Designing a minibinder for a bacterial GNAT family acetyltransferase

The target is a bacterial acetyltransferase (GNAT) family protein.

Target sequence: MALIEAGTPVGILAHAEGRTVGWCSVAPRETYRKLSRQQDDTEAGIWSIVCFYVPKASRGSGLASALLDAAIDHAFANGARTIEAYPVDKASPSYRFMGFRNMFVARGFHEIGMAGSRRHVMRLER

Starting binder: NENSREGRRFLRLYREAQGELFKAVAEEIATSESEEYIEKLAELNLKFLNEALDIKNDKSLSPLEKIRKVRKAYRKAKRKFEKIVRKHEEELRQ

Structure prediction before any mutation:
Amino acid sequence: MALIEAGTPVGILAHAEGRTVGWCSVAPRETYRKLSRQQDDTEAGIWSIVCFYVPKASRGSGLASALLDAAIDHAFANGARTIEAYPVDKASPSYRFMGFRNMFVARGFHEIGMAGSRRHVMRLER
Amino acid sequence: NENSREGRRFLRLYREAQGELFKAVAEEIATSESEEYIEKLAELNLKFLNEALDIKNDKSLSPLEKIRKVRKAYRKAKRKFEKIVRKHEEELRQ
Repeated sequence: MALIEAGTPVGILAHAEGRTVGWCSVAPRETYRKLSRQQDDTEAGIWSIVCFYVPKASRGSGLASALLDAAIDHAFANGARTIEAYPVDKASPSYRFMGFRNMFVARGFHEIGMAGSRRHVMRLER
Repeated sequence: NENSREGRRFLRLYREAQGELFKAVAEEIATSESEEYIEKLAELNLKFLNEALDIKNDKSLSPLEKIRKVRKAYRKAKRKFEKIVRKHEEELRQ
């Protein structure tokens, strides 16, 4: 059984049997230089969820969903007004570590556009 | 103990080292389409996270010994990170 916790300034860690077995990166959007350079918008309170690492042996176990739920809770608990994410369609050949669009729709994220041809720019406000 | 001045210094360093590597790895992953490159970086991050966790939980180490070990582990991970990035950049130029 995996335990999910905020273990770093910029991420959520999953632990099982005394080991870190997966992670998700979440932090204020300005933390990620390349994302902040893409935006001309000066919106305050935006946090980004940018990637999930779930080992191949653990895929399909619900770990990515648990990491997403913890990342959302962490961001809002730390002052986020908006959470932004960049998931792809399940069939996408690339960027799959950004998560799949359906996971975010299920949590109430709405799409505001595309980043390139594959990544959906999605937001959840509180 | 973790409440001592040296214990608090260790915990600060531990979190800082995790954050610095994690941020660097996440930035590369967020902007790359190369699955092999991404997997190498993600595995490096996971390896460092577990080395740091082992150091943190090792009851045989004083806080000062933990500081030394986590710095050494971080420097090793940072060197590997930089090597992976440089090799990838060379491959893109070819």

All structures and binding effects described here are computed, not measured.

Variant 1. If we introduce F22Y + L46V, the prediction is looser binding than the starting design. In the binder's first helix, Phe22 lies against the target's Thr8, Val10, Gly11 and Trp23 to Ser25. Tyrosine adds hydrogen bonds to the target backbone but lets go of Thr8. In the second helix, the shorter Val46 keeps the target's Tyr53 but no longer reaches Thr20 or Val21. The new bonds apparently do not repay the lost packing, and the start remains the working design.

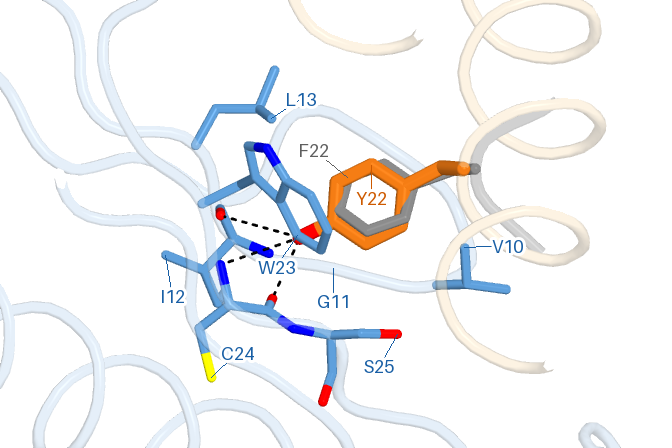
F22Y beside target Val10, Gly11, Ile12 and Trp23 to Ser25, with the old side chain gray, the new one orange and the target's residues blue. Here and below, any dashes link polar atoms that lie close in one sampled model; a bond that most other predictions lack is treated as absent in the text.

Variant 2. Scoring of A24L + A30L places it above the working design in predicted binding. The binder's Ala30, in the first helix, offered only a backbone hydrogen bond to target Arg119. Leucine keeps that bond and reaches a hydrophobic pocket formed by the target's Tyr32, Leu35, Val50 and Met98. Binder position 24 makes no lasting contact before or after, so filling the pocket is the likelier cause, though neither change is tested alone. Both are carried forward.

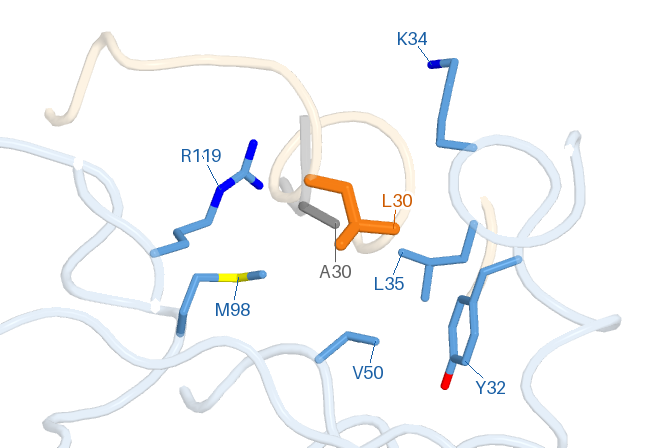
A30L among target Tyr32, Leu35, Val50, Met98 and Arg119.

Variant 3. According to the prediction, F22Y + D54N binds worse than the working design. This time the binder's Tyr22 retains only target Val10 from the broad patch that phenylalanine covered. Further along, in the second helix, neutral Asn54 cannot make the salt bridge that Asp54 made with target Arg19. Either loss could account for the drop, and neither change is kept.

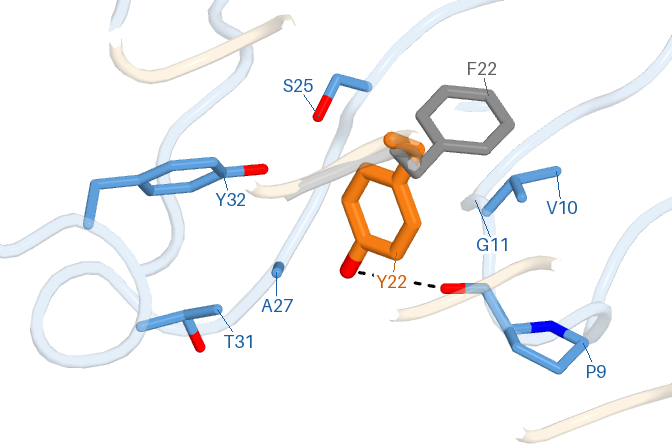
F22Y with target Pro9, Val10, Gly11 and Ser25.

Variant 4. With L30Y + N45L, we expect looser binding. The binder's Tyr30 keeps leucine's pocket contacts and adds target Lys34, while Leu45 meets target Trp23 as asparagine did. Nearby, however, the binder's Glu27 loses its packing against target Arg33 and its hydrogen bond to the Lys34 backbone. The larger ring may disturb that neighbor, but the change at 45 could also contribute. We keep the working design.

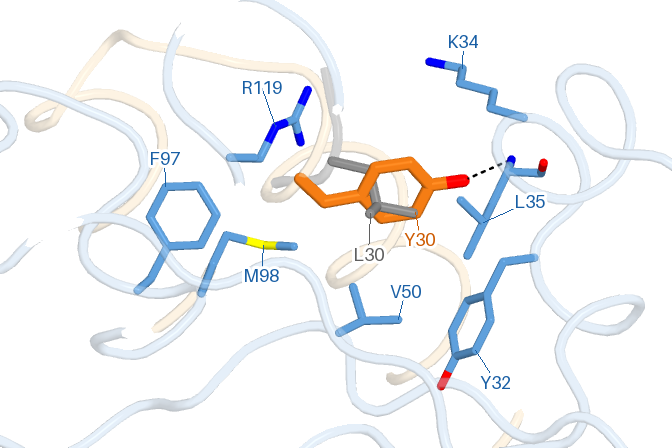
L30Y among target Tyr32, Lys34, Leu35, Val50 and Met98.

Variant 5. F22S + I29W scores about level with the working design in predicted binding. Serine at binder position 22 gives up nearly the whole phenylalanine patch and only grazes target Ser25. Further along the first helix, Ile29 touched just the target's Cys51, whereas tryptophan also reaches Trp23, Tyr53 and Phe97. I read this as new aromatic packing offsetting the loss at 22, although the pair cannot prove it. Neither change is adopted.

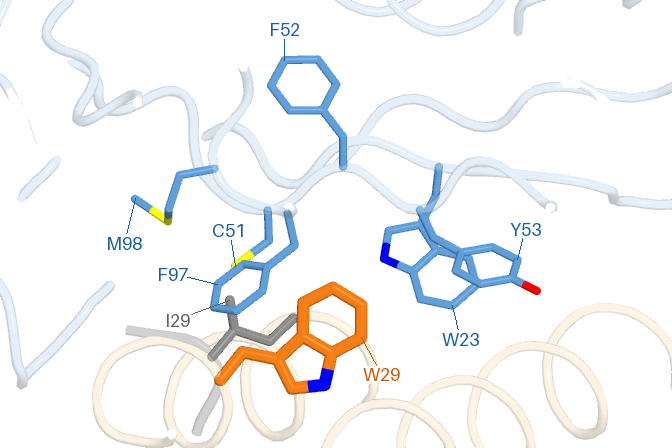
I29W with target Trp23, Cys51, Tyr53 and Phe97.

Variant 6. The Y14R + I38N variant is predicted to bind better than the working design. Binder position 14 has no persistent target contact with either side chain, and Asn38, in the second helix, rests against target Phe97 as isoleucine did. The binder's Ile29 and Ala42 now also meet Phe97, so the helices may settle better around that ring. The changed residues' own contacts do not explain the gain. This becomes the working design.

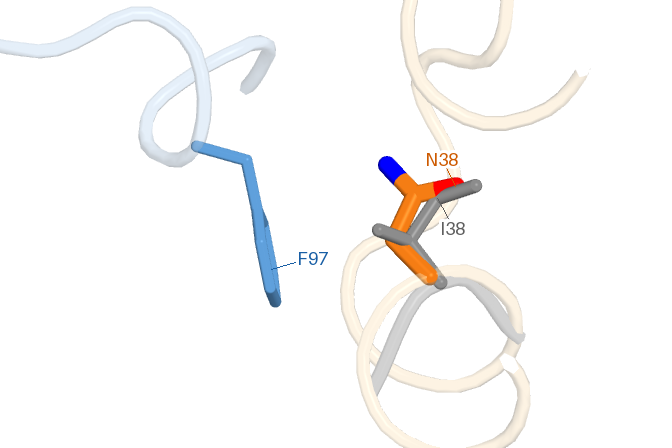
I38N beside target Phe97.

Variant 7. If we introduce E27F + A42L, modelled binding loosens. The binder's Glu27, in the first helix, lay against target Tyr32 and Arg33 and hydrogen-bonded to the backbone of Arg33 and Lys34. Phenylalanine cannot make those bonds and touches Arg37 instead. Binder Leu42 adds target Trp23 to alanine's Tyr53 and Phe97, but the extra packing seems not to replace the polar anchor. Both changes are dropped.

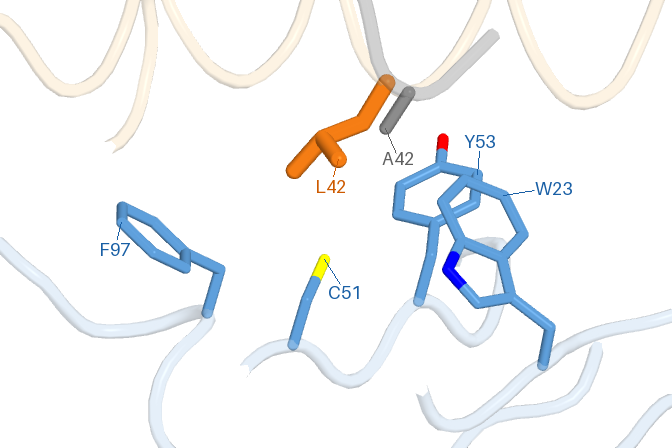
A42L with target Trp23, Cys51, Tyr53 and Phe97.

Variant 8. Scoring of V25Y + E27V places its predicted binding far below the working design. Both first-helix positions lose their hold: tyrosine gives up Val25's contact with target Trp23, and valine keeps none of Glu27's interactions. In the binder's second helix, Glu39 loses its packing and Glu43 its hydrogen bond with target Tyr53. Such scattered losses suggest a poorer fit overall, and the variant is discarded.

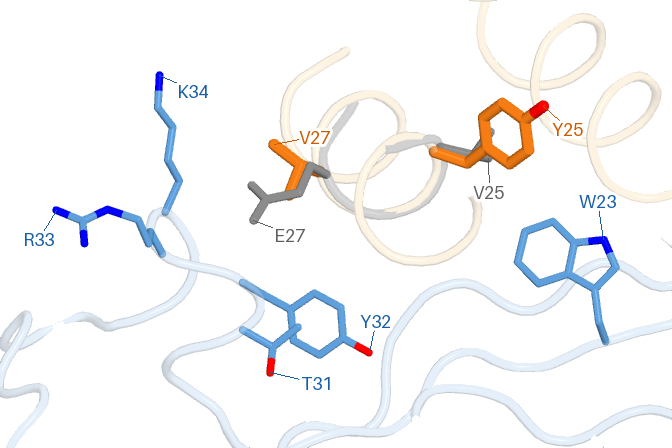
E27V and V25Y with target Trp23, Tyr32, Arg33 and Lys34.

Variant 9. According to the prediction, F22Y + L49F binds far worse than the working design. The binder's Tyr22 keeps most of its patch and bonds to the backbone of target Ile12 and Cys24, but loses Leu13. In the second helix, Phe49 meets the same target Leu13, Thr20 and Trp23 as leucine, while binder Leu46 loses Trp23. Crowding is possible, but these modest differences do not explain so large a fall. The working design stands.

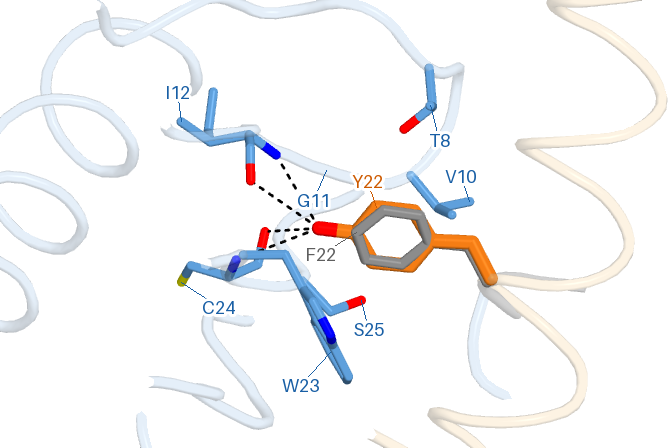
F22Y with target Thr8, Val10, Gly11, Ile12 and Trp23 to Ser25.

Variant 10. With L30F + E43D, we expect binding to hold roughly steady. The binder's Phe30 retains target Leu35, Met98 and the backbone bond to Arg119, exchanging Val50 for Tyr86 and the Arg119 residue's flank. Binder Asp43, though shorter than glutamate, still hydrogen-bonds to target Tyr53. Each change preserves the local chemistry, which probably explains the tie. Leu30 and Glu43 stay.

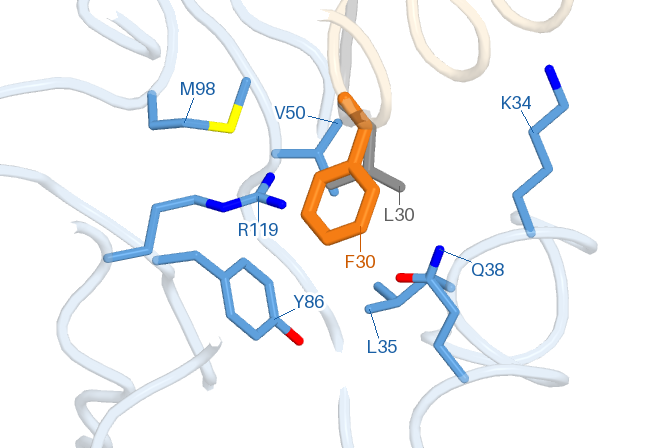
L30F among target Leu35, Val50, Tyr86, Met98 and Arg119.

Variant 11. N38M + N45W scores far below the working design in predicted binding. Binder Met38 still meets only target Phe97, and Trp45 only target Trp23, so the larger side chains find no new partners. Meanwhile the binder's Phe22 loses target Gly11, Leu13 and Cys24. Added bulk on the second helix may push the first out of place. Neither change is kept.

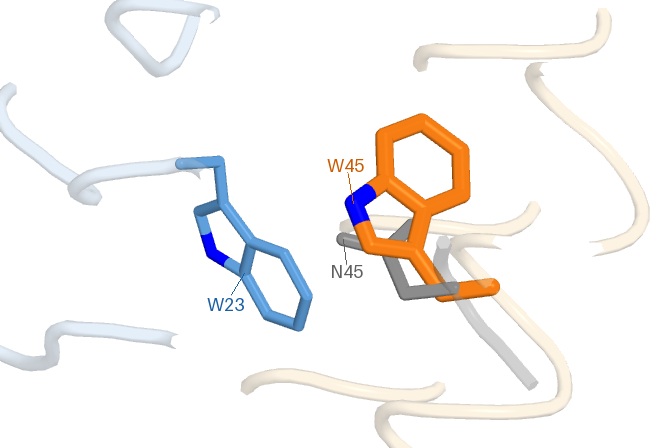
N45W beside target Trp23.

Variant 12. The N38D + N45V variant is predicted to bind worse than the working design. The same binder positions again keep target Phe97 and Trp23, now with small side chains, so bulk cannot be the whole story. Binder Ile29 loses Phe97 and Glu33 loses its hydrogen bond to target Ser94, although other contacts appear along the first helix. A carboxylate may sit poorly against Phe97, but the cause is unclear. Both asparagines stay.

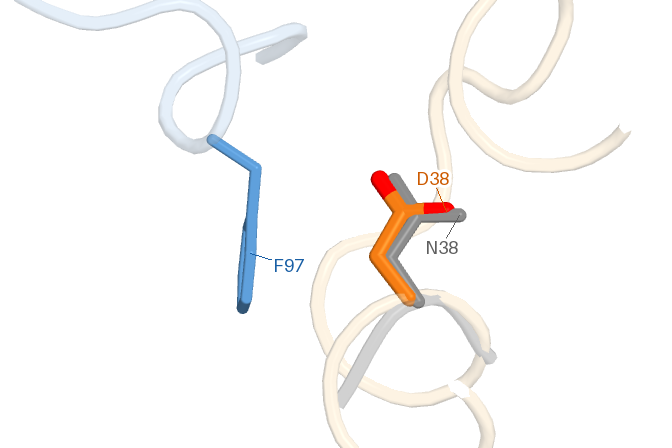
N38D beside target Phe97.

Variant 13. If we introduce E27Y + E39I, the prediction is looser binding. Binder Tyr27 touches target Lys34 but makes neither of glutamate's backbone bonds. In the second helix, Glu39 formed a hydrogen bond to target Tyr53 and a salt bridge with Arg59, whereas isoleucine retains only the Phe97 contact. Both sites appear to need the carboxylate more than extra hydrophobic surface, and the changes are rejected.

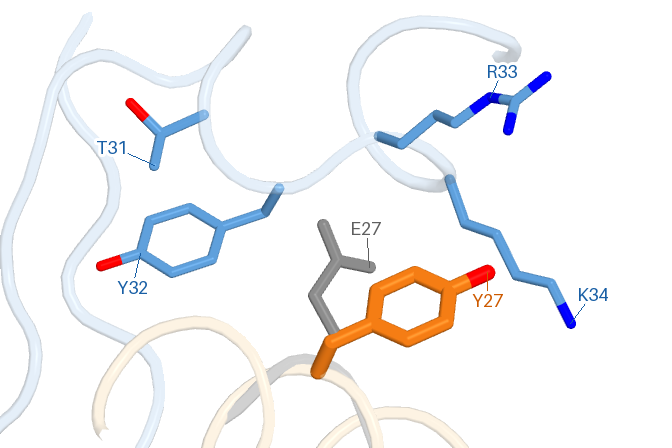
E27Y with target Thr31, Tyr32, Arg33 and Lys34.

Variant 14. Scoring of E27W + E35N places it below the working design in predicted binding. Binder Trp27 lies against target Arg33 and Lys34, again without the backbone bonds. At the start of the second helix, Glu35 ran along the target's Ser94, Arg96 and Phe97 and bonded to the Tyr95 backbone. The shorter asparagine trades all that for a bond to the Pro93 backbone, apparently a poor exchange. Both glutamates stay.

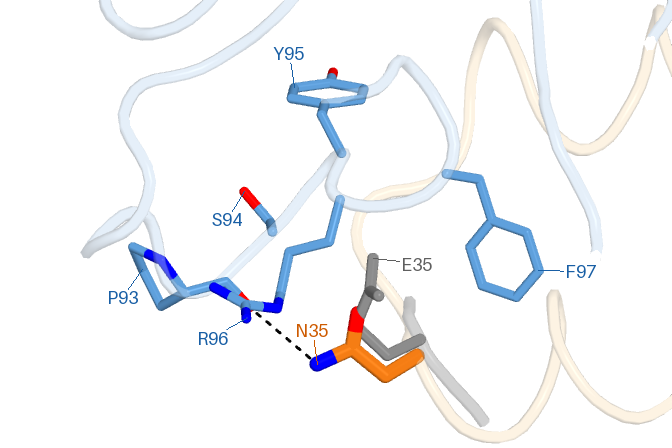
E35N beside target Pro93 to Phe97.

Variant 15. According to the prediction, N38R + A42S binds worse than the working design. Binder Arg38 keeps target Phe97 without gaining a partner for its charge, and Ser42 keeps target Tyr53 but loses Phe97. The binder's Leu30 also loses its backbone bond to target Arg119. A hydroxyl may be ill suited to the space between these rings, though arginine could share the blame. Neither is adopted.

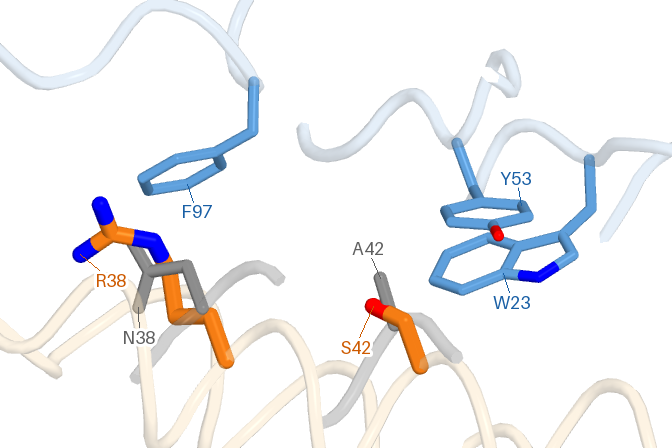
A42S and N38R with target Trp23, Tyr53 and Phe97.

Variant 16. With E39N + L46F, we expect looser binding. Binder Asn39 only brushes target Tyr53 and Phe97, losing both the hydrogen bond and the Arg59 salt bridge. Binder Phe46 keeps target Thr20, Val21, Tyr53 and Pro55 but loses Trp23. As in variant 13, removing Glu39 is a plausible cost, and the larger ring gains no new partner. The working design is unchanged.

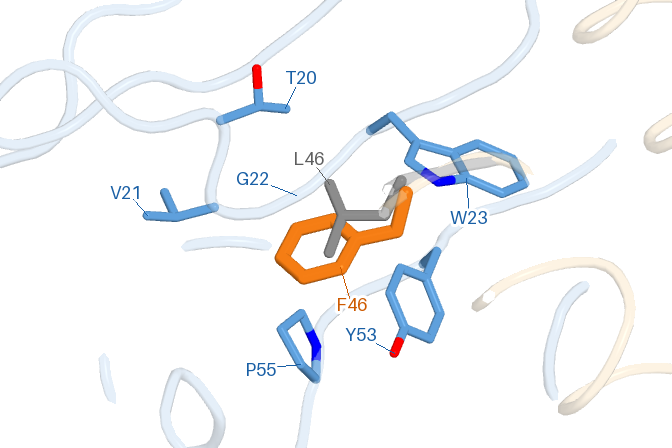
L46F among target Thr20, Val21, Trp23, Tyr53 and Pro55.

Variant 17. F22L + A26M scores below the working design in predicted binding. Binder Leu22 keeps target Val10, Trp23 and Ser25 but covers less than the flat ring did. One turn along, Met26 makes firm contact with the target's Ser25, Tyr32, Val50 and Cys51, which alanine only skimmed, and adds Trp23. Yet binder Val25 loses Trp23 and Leu30 loses target Leu35, so methionine may fill space at its neighbors' expense. Both changes are dropped.

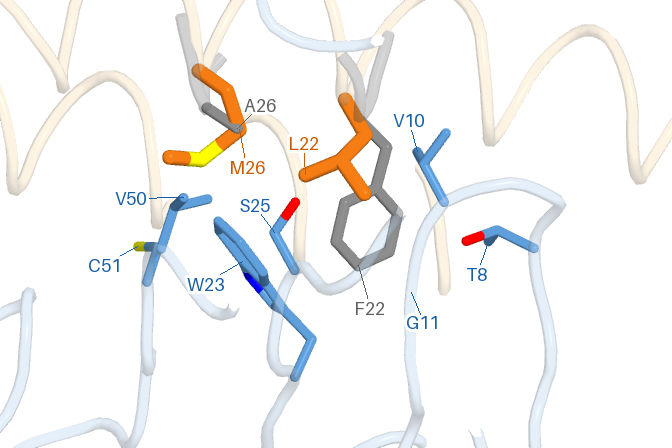
F22L and A26M with target Val10, Trp23, Ser25, Val50 and Cys51.

The best design is variant 6, which carries Y14R + A24L + A30L + I38N. It is predicted to bind far better than the start, with a confidently modelled interface.

Final binder: NENSREGRRFLRLRREAQGELFKLVAEEILTSESEEYNEKLAELNLKFLNEALDIKNDKSLSPLEKIRKVRKAYRKAKRKFEKIVRKHEEELRQ

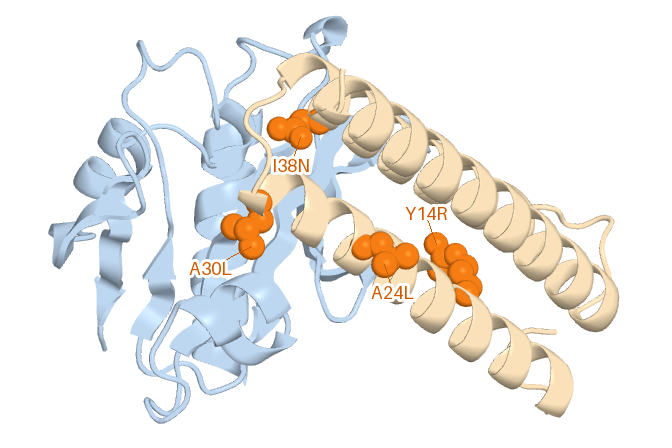
The final complex, with the target pale blue, the binder pale orange and the side chains that differ from the start as orange spheres.

For this target, the predictions favor fitted hydrophobic side chains flanked by acidic anchors, bearing in mind that every change was tested in a pair. On the binder's first helix, they favor Phe22 over the target's Val10 and Trp23 patch, and Leu30 in the pocket of Leu35, Val50 and Met98, where phenylalanine also seems tolerated. The only variant to lose Phe22 without a predicted cost also carried Trp29. On the second helix, they favor a small, nonpolar Ala42 against target Tyr53 and Phe97, leucines at 46 and 49 near target Thr20 and Trp23, and neutral asparagines at 38 and 45.

Among the binder's acidic residues, the predictions favor Glu27 for the target's Arg33 and Lys34 backbone, Glu35 for the Tyr95 backbone, Glu39 for Tyr53 and Arg59, and Asp54 for Arg19. Either acid seems to serve at 43, while Glu33, which pairs with target Arg118, was never varied. They disfavor tyrosine at binder position 22, hydrophobic or aromatic replacements for Glu27, and added bulk along the second helix, even where the new side chain keeps the old one's contacts.